The target is a DUF2004 domain-containing protein from Neisseriaceae, possibly a single domain of it: MSVQHSYFQTLSTDGFDGDIDVCWEQELHVGGNSPRVALWAGSDADLTAATLDAFAAFLARLNEADQAARAAIAAYLVGDGEYISLHAEEIEDAAYPQEPAAFAQAMQLTNIGLWASNPNGGDGEAEPIVMDYNIDPERSDQILAVKIDLGGKIIGIDWES

The starting design is a 70-residue minibinder: MIEITDEEFNKASRIAARQFGISEEDAVAYFSEELGVGQGELRQFKNLREFYRYPMNHRPWVREFIEALA

Co-folded model of the target and the binder:
């Protein structure tokens, strides 16, 4: 059993045994970074044309989404500078920018999650697109996750560690 | 913050095993030993999306863990 889509091609959740897992993945290039993009689904039924079209549309404008996400991060850091000060204090000899806009520009986009299924249950996914940013992925386990709806609107940012 | 059930822990372990090409036993060891998940003291997760994708956001540490298995 499989789902066909013009961008994602053949998708299947065969072998997932009802678990949500990654059914499509690819390394993309945007803004000098190479994030791994992963499509998560627990059932072929969740891989609807409308959802897959929205994900493909998001990926088609990934450069713009990345720029918008970094602008949102900059605003977040103006309102709460603790992510910046933590990294300045905890990583010796680090030369990260201190100004929020420059810091957001320096962050690395490492992963993008496209969630066709809701791992917590319920109808649809209010925040199905997640862009994960880290100032220094080799030395920091601190993530600023930018949450985005199917229409491409940034809903919020969570600091995850 | 969420409470991780045994079923969710096992799902996260299977996902990590598949993604990093390691055994499920080693993925369980990663979550329980390196991260302390399931021990009452936790890395805090806001939701299952954070939990299931956690190893993918921490690839250098996963790689270091895998190298230590050799």
């Amino acid at each position: 059993m499989s789902v066909q889509h013009s961008y994602f091609q053949t998708l299947s959740t065969d072998g997932f045994d009802g678990d949500i897992d990654v059914c499509w993945e690819q390394e993309l290039h945007v803004g000098g970074n190479s994030p791994r993009v992963a499509l998560w689904a627990g059932s072929d039924a969740d891989l609807t044309a409308a959802t897959l079209d929205a994900f493909a549309a998001f990926l088609a404008r990934l450069n713009e989404a990345d720029q918008a996400a970094r602008a949102a991060i900059a605003a977040y850091l103006v309102g709460d500078g603790e992510y910046i000060s933590l990294h300045a204090e905890e990583i010796e000899d680090a030369a990260y920018p201190q100004e929020p806009a420059a810091f957001a520009q320096a962050m690395q986009l490492t992963n993008i999650g496209l969630w066709a299924s809701n791992p917590n249950g319920g109808d649809g996914e209010a925040e199905p697109i997640v862009m994960d940013y880290n100032i220094d992925p080799e030395r920091s386990d601190q993530i600023l996750a930018v949450k985005i709806d199917l229409g491409g609107k940034i809903i919020g940012i969570d600091w995850e560690s | 913050m969420i409470e991780i059930t045994d079923e969710e822990f096992n799902k996260a372990s299977r996902i990590a095993a598949r993604q990093f090409g390691i055994s499920e036993e080693d993925a369980v060891a990663y979550f329980s030993e390196e991260l302390g998940v399931g021990q009452g003291e936790l890395r805090q997760f806001k939701n299952l999306r954070e939990f299931y994708r956690y190893p993918m956001n921490h690839r250098p540490w996963v790689r270091e863990f895998i190298e230590a298995l050799a």

The site spans several strands and their neighboring loops. Target Trp40 and Trp115 offer aromatic surfaces, surrounded by acidic residues such as Asp21, Asp132, Glu138 and Glu160. The binder lays helix 3 across the strands, with helices 1 and 4 on either side. All structures and binding outcomes here are computed predictions, not laboratory measurements. Each variant is made from, and compared with, the best design so far, called the working design.

The first variant changes Pro60 to Leu in helix 4, where the proline rests against target Glu138. Computed binding goes down. Leucine still touches Glu138, so the contacts do not explain the decline; proline's rigidity may help shape the start of this helix.

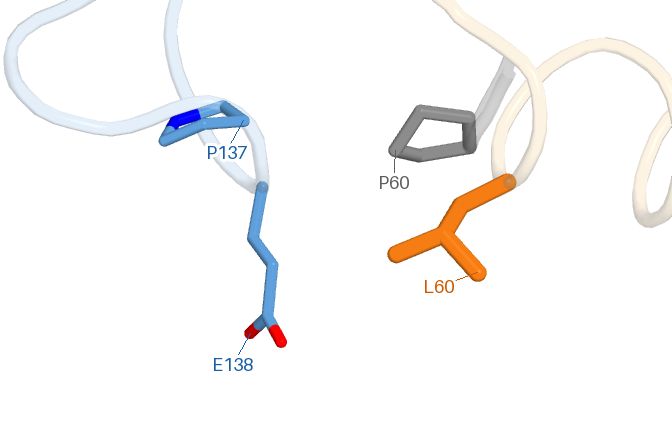
Pro60 to Leu near target Pro137 and Glu138, with the old side chain gray, the new one orange and target residues blue. In every panel, a dashed line is a polar contact in that particular model; the discussion ignores those that don't recur across predictions.

Binder Met56, in helix 3, lies against target Trp40 and hydrogen bonds through its backbone to target Asn111. Mutating Met56 to Pro is predicted to make binding much worse. Proline only grazes Asn111, and both original interactions disappear. It lacks methionine's reach and probably distorts the helix as well.

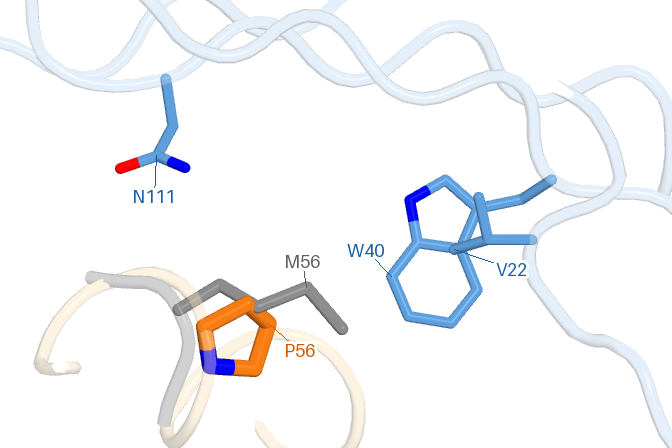
Met56 to Pro, with target Val22, Trp40 and Asn111.

Two helix 3 mutations come together in Tyr52 to Asp and Tyr54 to Phe. Tyr52 covers target Ile20, Trp40 and Pro119, while Tyr54 touches target Ser161. Computed binding falls sharply, and the binder cannot be placed reliably. A carboxylate is likely a poor substitute for a ring on that hydrophobic patch, although the lost Tyr54 hydroxyl may also matter.

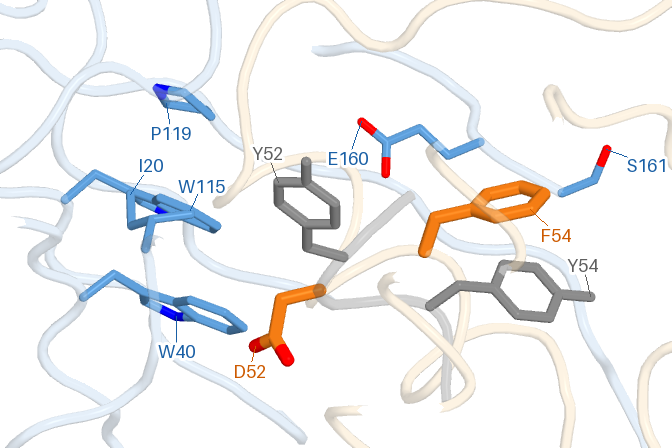
Tyr52 to Asp and Tyr54 to Phe, overlaid on the earlier pose, with target Ile20, Trp40, Trp115, Pro119, Glu160 and Ser161.

In the loop before helix 3, a variant combines Arg43 to Ser with Lys46 to Gln. The arginine hydrogen bonds to the backbone of target Ser161, and the lysine touches target Asp158. The pair is expected to hurt greatly, and no dependable binding arrangement emerges. Removing two positive charges beside an acidic surface is a plausible cause.

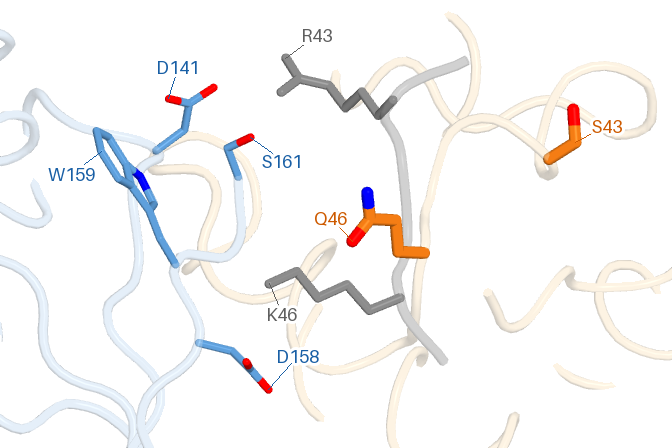
Arg43 to Ser and Lys46 to Gln, overlaid on the earlier pose, with target Asp141, Asp158, Trp159 and Ser161.

Binder Glu64, in helix 4, has no steady contact with the target. With Glu64 to Arg, computed binding goes up. The arginine forms a salt bridge with target Glu138, apparently turning a negative charge near an acidic loop into an attraction. This variant becomes the working design.

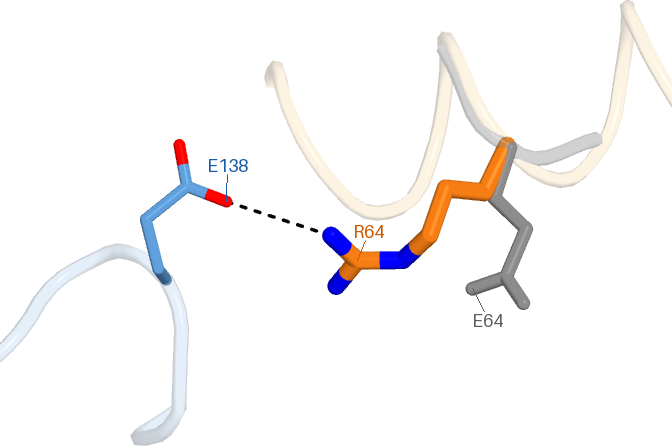
Glu64 to Arg, with target Glu138.

Arg49 to Tyr and Glu50 to Asn alter adjacent helix 3 positions. Arg49 lies against target Trp115, Pro119 and Glu125 and forms a salt bridge and a backbone hydrogen bond with target Glu127; Glu50 touches the like-charged target Glu160. The variant is predicted to bind far worse, with its position left uncertain. Tyrosine cannot replace the salt bridge, which may be the problem, though Asn50 could contribute.

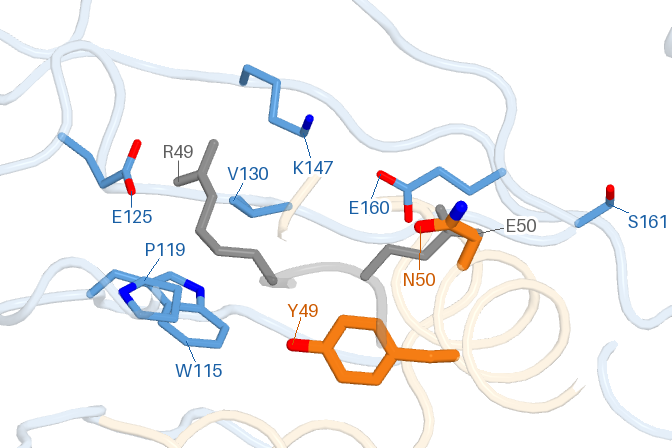
Arg49 to Tyr and Glu50 to Asn, overlaid on the earlier pose, with target Trp115, Pro119, Glu125, Val130, Lys147, Glu160 and Ser161.

Pro60 to Leu is now made with Arg64 present, the proline again resting on target Glu138. Computed binding drops steeply. Leucine keeps that contact, but despite some gains elsewhere, the binder loses its Arg64 salt bridge and its Met56 hydrogen bond. Both results at this position suggest that proline helps hold neighboring residues in place.

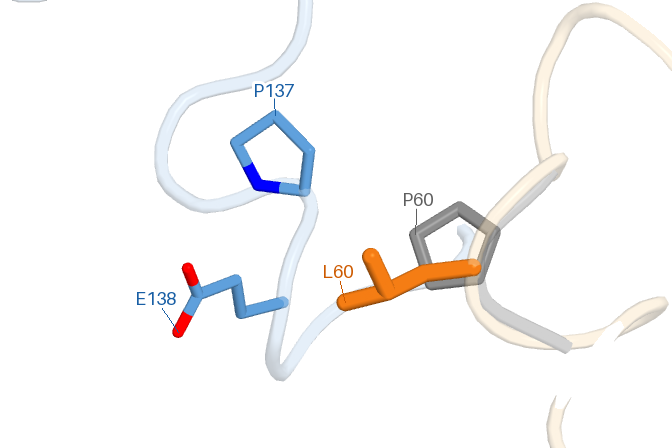
Pro60 to Leu in the Arg64 background, with target Pro137 and Glu138.

Another variant pairs Arg18 to Lys in helix 1 with Arg53 to Leu in helix 3. Arg18 makes a salt bridge with target Asp21. Arg53 lies against target Trp40 and Trp115 while pairing with target Asp132 and Glu160. Much worse binding is predicted, without a trustworthy model of the complex. Lysine retains its charge whereas leucine cannot form salt bridges, making position 53 the likelier, though unproven, cause.

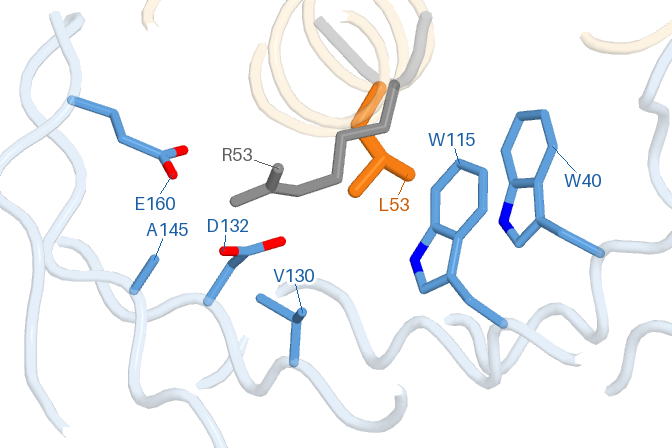
Arg53 to Leu, with target Trp40, Trp115, Val130, Asp132, Ala145 and Glu160.

Glu50 to Gln neutralizes the helix 3 side chain that touches target Glu160. Computed binding stays about the same. Glutamine preserves the contact without the like-charge pairing, which suggests that the repulsion costs little or that other shifts offset its removal. The working design keeps Glu50.

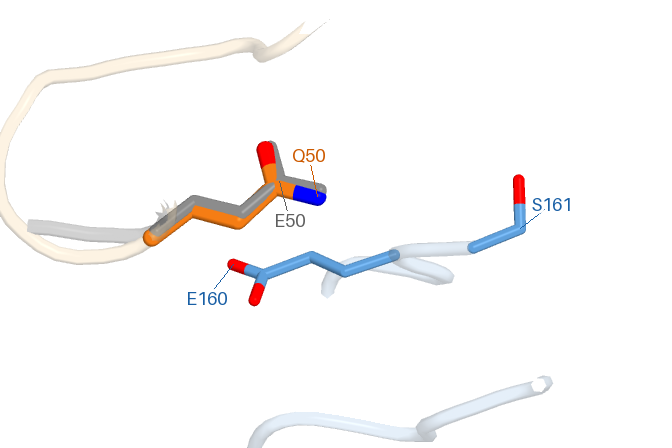
Glu50 to Gln, with target Glu160 and Ser161.

Binder Asn57, at the end of helix 3, hydrogen bonds to target Asn111 and Asp132 and touches target Ile143. Asn57 to Asp is expected to hurt badly. Aspartate keeps the bond to Asn111 but loses the one to Asp132. The two side chains have nearly the same shape, so the likely cause is the exchange of a hydrogen bond donor for a negative charge facing another.

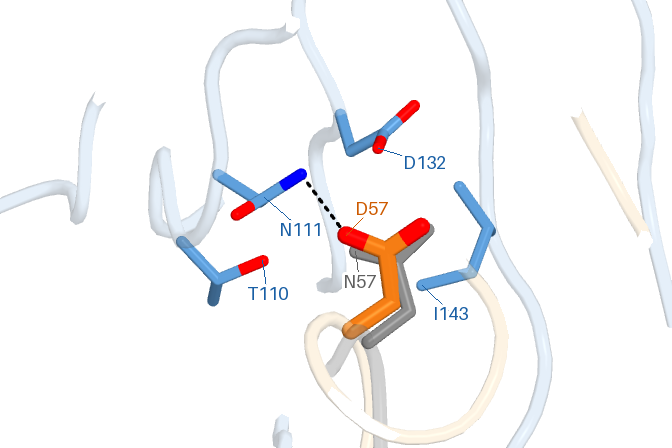
Asn57 to Asp, with target Thr110, Asn111, Asp132 and Ile143.

In helix 1, Gln19 to Glu changes a residue that rests on target Val22. The variant is predicted to bind worse. Glutamate gains a salt bridge with target Arg36, but leaves Val22 and sits near target Glu25. The new attraction apparently fails to pay for the repulsion and lost packing.

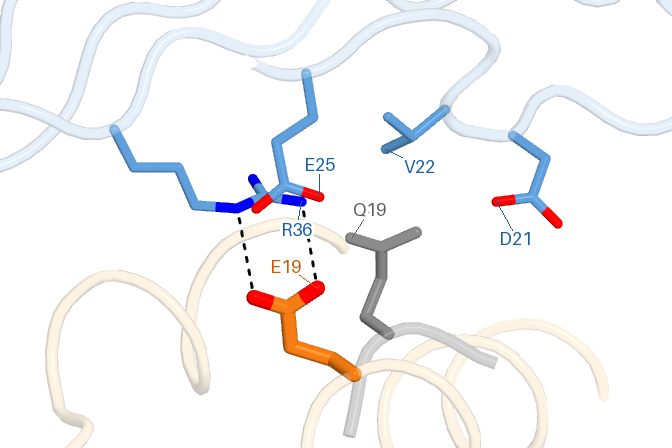
Gln19 to Glu, with target Asp21, Val22, Glu25 and Arg36.

Glu50 to Arg reverses the binder's charge beside target Glu160. Computed binding goes down a long way, and no convincing placement is found. Charge matching alone would suggest the opposite. Since glutamine is tolerated, arginine may be too bulky here or may disturb the neighboring binder residues Arg49 and Arg53.

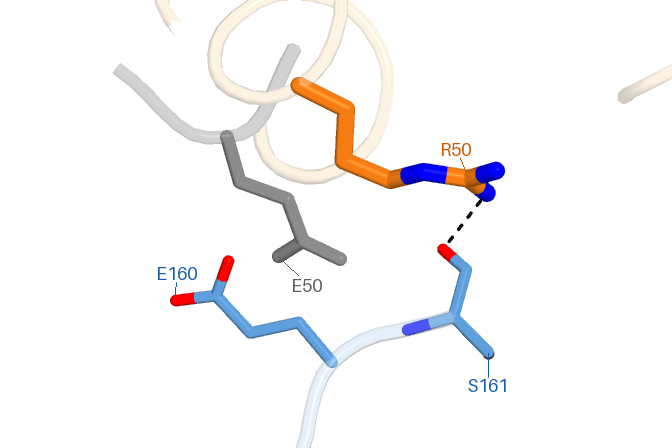
Glu50 to Arg, overlaid on the earlier pose, with target Glu160 and Ser161 nearby.

Binder Arg59, in helix 4, touches the like-charged target Arg36 and hydrogen bonds to target Asn111. Arg59 to Trp is predicted to bind far worse. Tryptophan finds no lasting contact, and binder Tyr54 loses a hydrogen bond to target Ser161. The flexible polar side chain seems to contribute more than its charge clash costs.

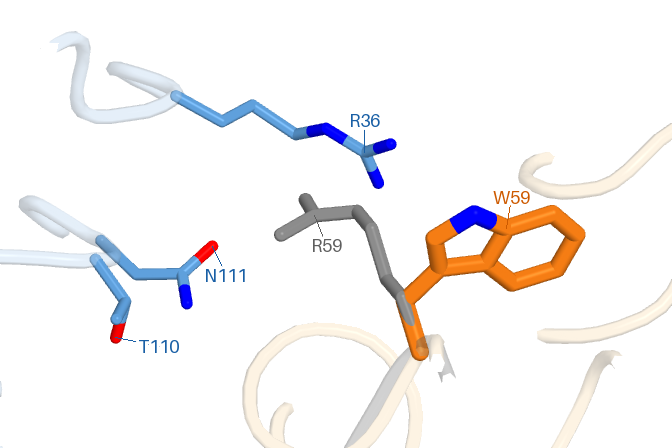
Arg59 to Trp, with target Arg36, Thr110 and Asn111.

Arg18 to Tyr and Arg53 to Val replace the binder's partner for target Asp21 and its link to target Trp40, Trp115, Asp132 and Glu160. Computed binding falls heavily. Tyrosine merely brushes target Glu25, while valine still touches both tryptophans, but the salt bridges at both positions are gone. Hydrophobic contact alone appears insufficient, although the two mutations cannot be judged separately.

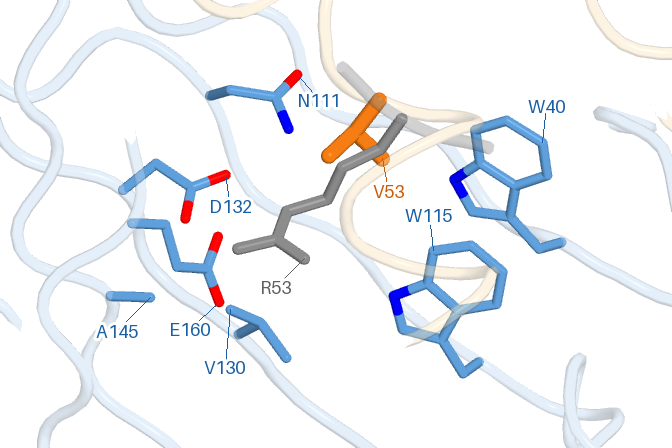
Arg53 to Val, with target Trp40, Asn111, Trp115, Val130, Asp132, Ala145 and Glu160.

Arg49 to Lys, at the position touching target Trp115, Pro119, Glu125 and Glu127, is combined with Glu50 to Arg, beside target Glu160. The variant is predicted to bind much worse, and how it would sit is unclear. Arg50 alone already has a similar effect, so this says little about lysine at position 49.

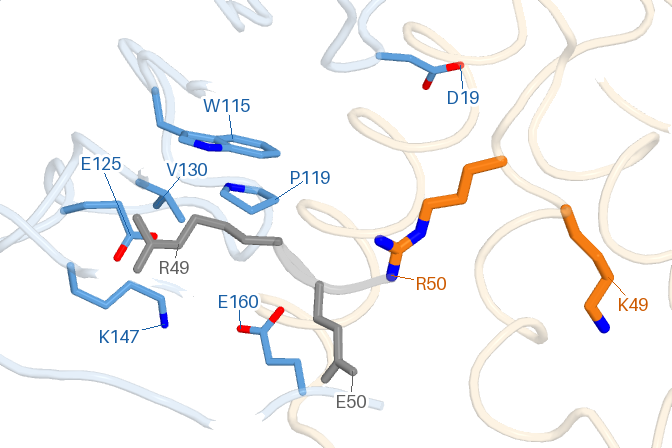
Arg49 to Lys and Glu50 to Arg, overlaid on the earlier pose, with target Asp19, Trp115, Pro119, Glu125, Val130, Lys147 and Glu160.

Leu48 to Tyr changes a helix 3 residue lying against target Pro119 and Asn120, while Arg64 to Leu replaces the partner of target Glu138. Together they are expected to hurt severely, and the complex is not modelled with confidence. Leucine cannot keep the salt bridge, and tyrosine may crowd the target loop; either could contribute.

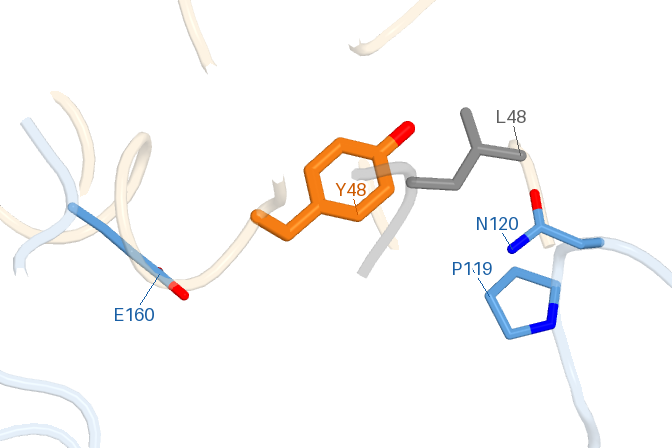
Leu48 to Tyr, overlaid on the earlier pose, with target Pro119, Asn120 and Glu160.

Arg14 to Lys in helix 1 accompanies Arg43 to Lys in the loop. Arg14 pairs with target Asp19, while Arg43 now pairs with target Asp141 and bonds to the backbone of target Ser161. Computed binding goes up. Lys14 has no steady contact, Lys43 keeps only the Ser161 bond, and binder Arg49 gains a salt bridge with target Glu125. These contacts do not readily explain the gain, and neither mutation can take the credit alone. Both enter the working design.

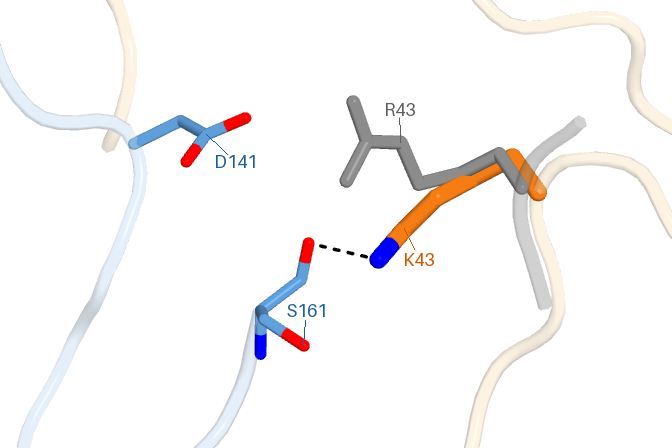
Arg43 to Lys, with target Asp141 and Ser161.

The best design overall carries Arg14 to Lys, Arg43 to Lys and Glu64 to Arg. It is predicted to bind far better than the start, with a confidently modelled interface.

Its sequence is: MIEITDEEFNKASKIAARQFGISEEDAVAYFSEELGVGQGELKQFKNLREFYRYPMNHRPWVRRFIEALA

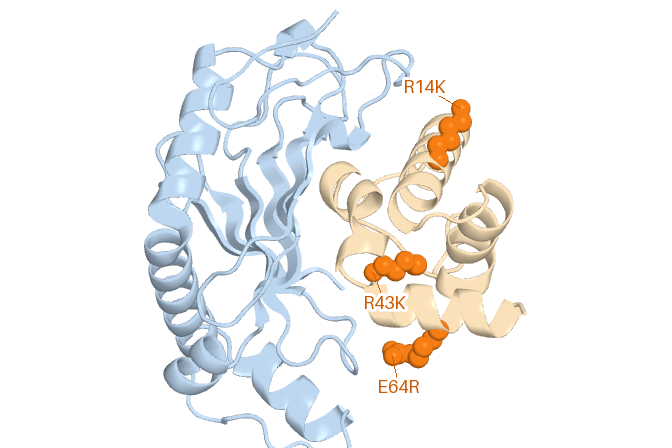
The final complex, with the target pale blue, the binder pale orange and side chains that differ from the start as orange spheres.

Against this target, the predictions favor a helix 3 that combines packing with well-placed polar groups. Binder Tyr52 and Met56 cover the patch around target Trp40, and Leu48 meets Pro119. Binder Arg49 and Arg53 lie against target tryptophan rings while reaching acidic residues, and binder Asn57 supplies a neutral donor for target Asp132. The support for positions 48, 49, 52 and 53 comes from their contacts and from paired mutations, so it is less direct.

Around this core, the predictions favor binder Pro60, a polar arginine at 59 and an arginine at 64 facing target Glu138. They also favor keeping positive charge at binder positions 18, 43 and 46, with lysines at 14 and 43 doing well together. They disfavor proline at 56, hydrophobic replacements for the interface arginines, and new acids at 19 or 57, beside target carboxylates. Positive charge still has to suit its position: at 50, glutamate and glutamine serve about equally, while arginine is predicted to bind far worse.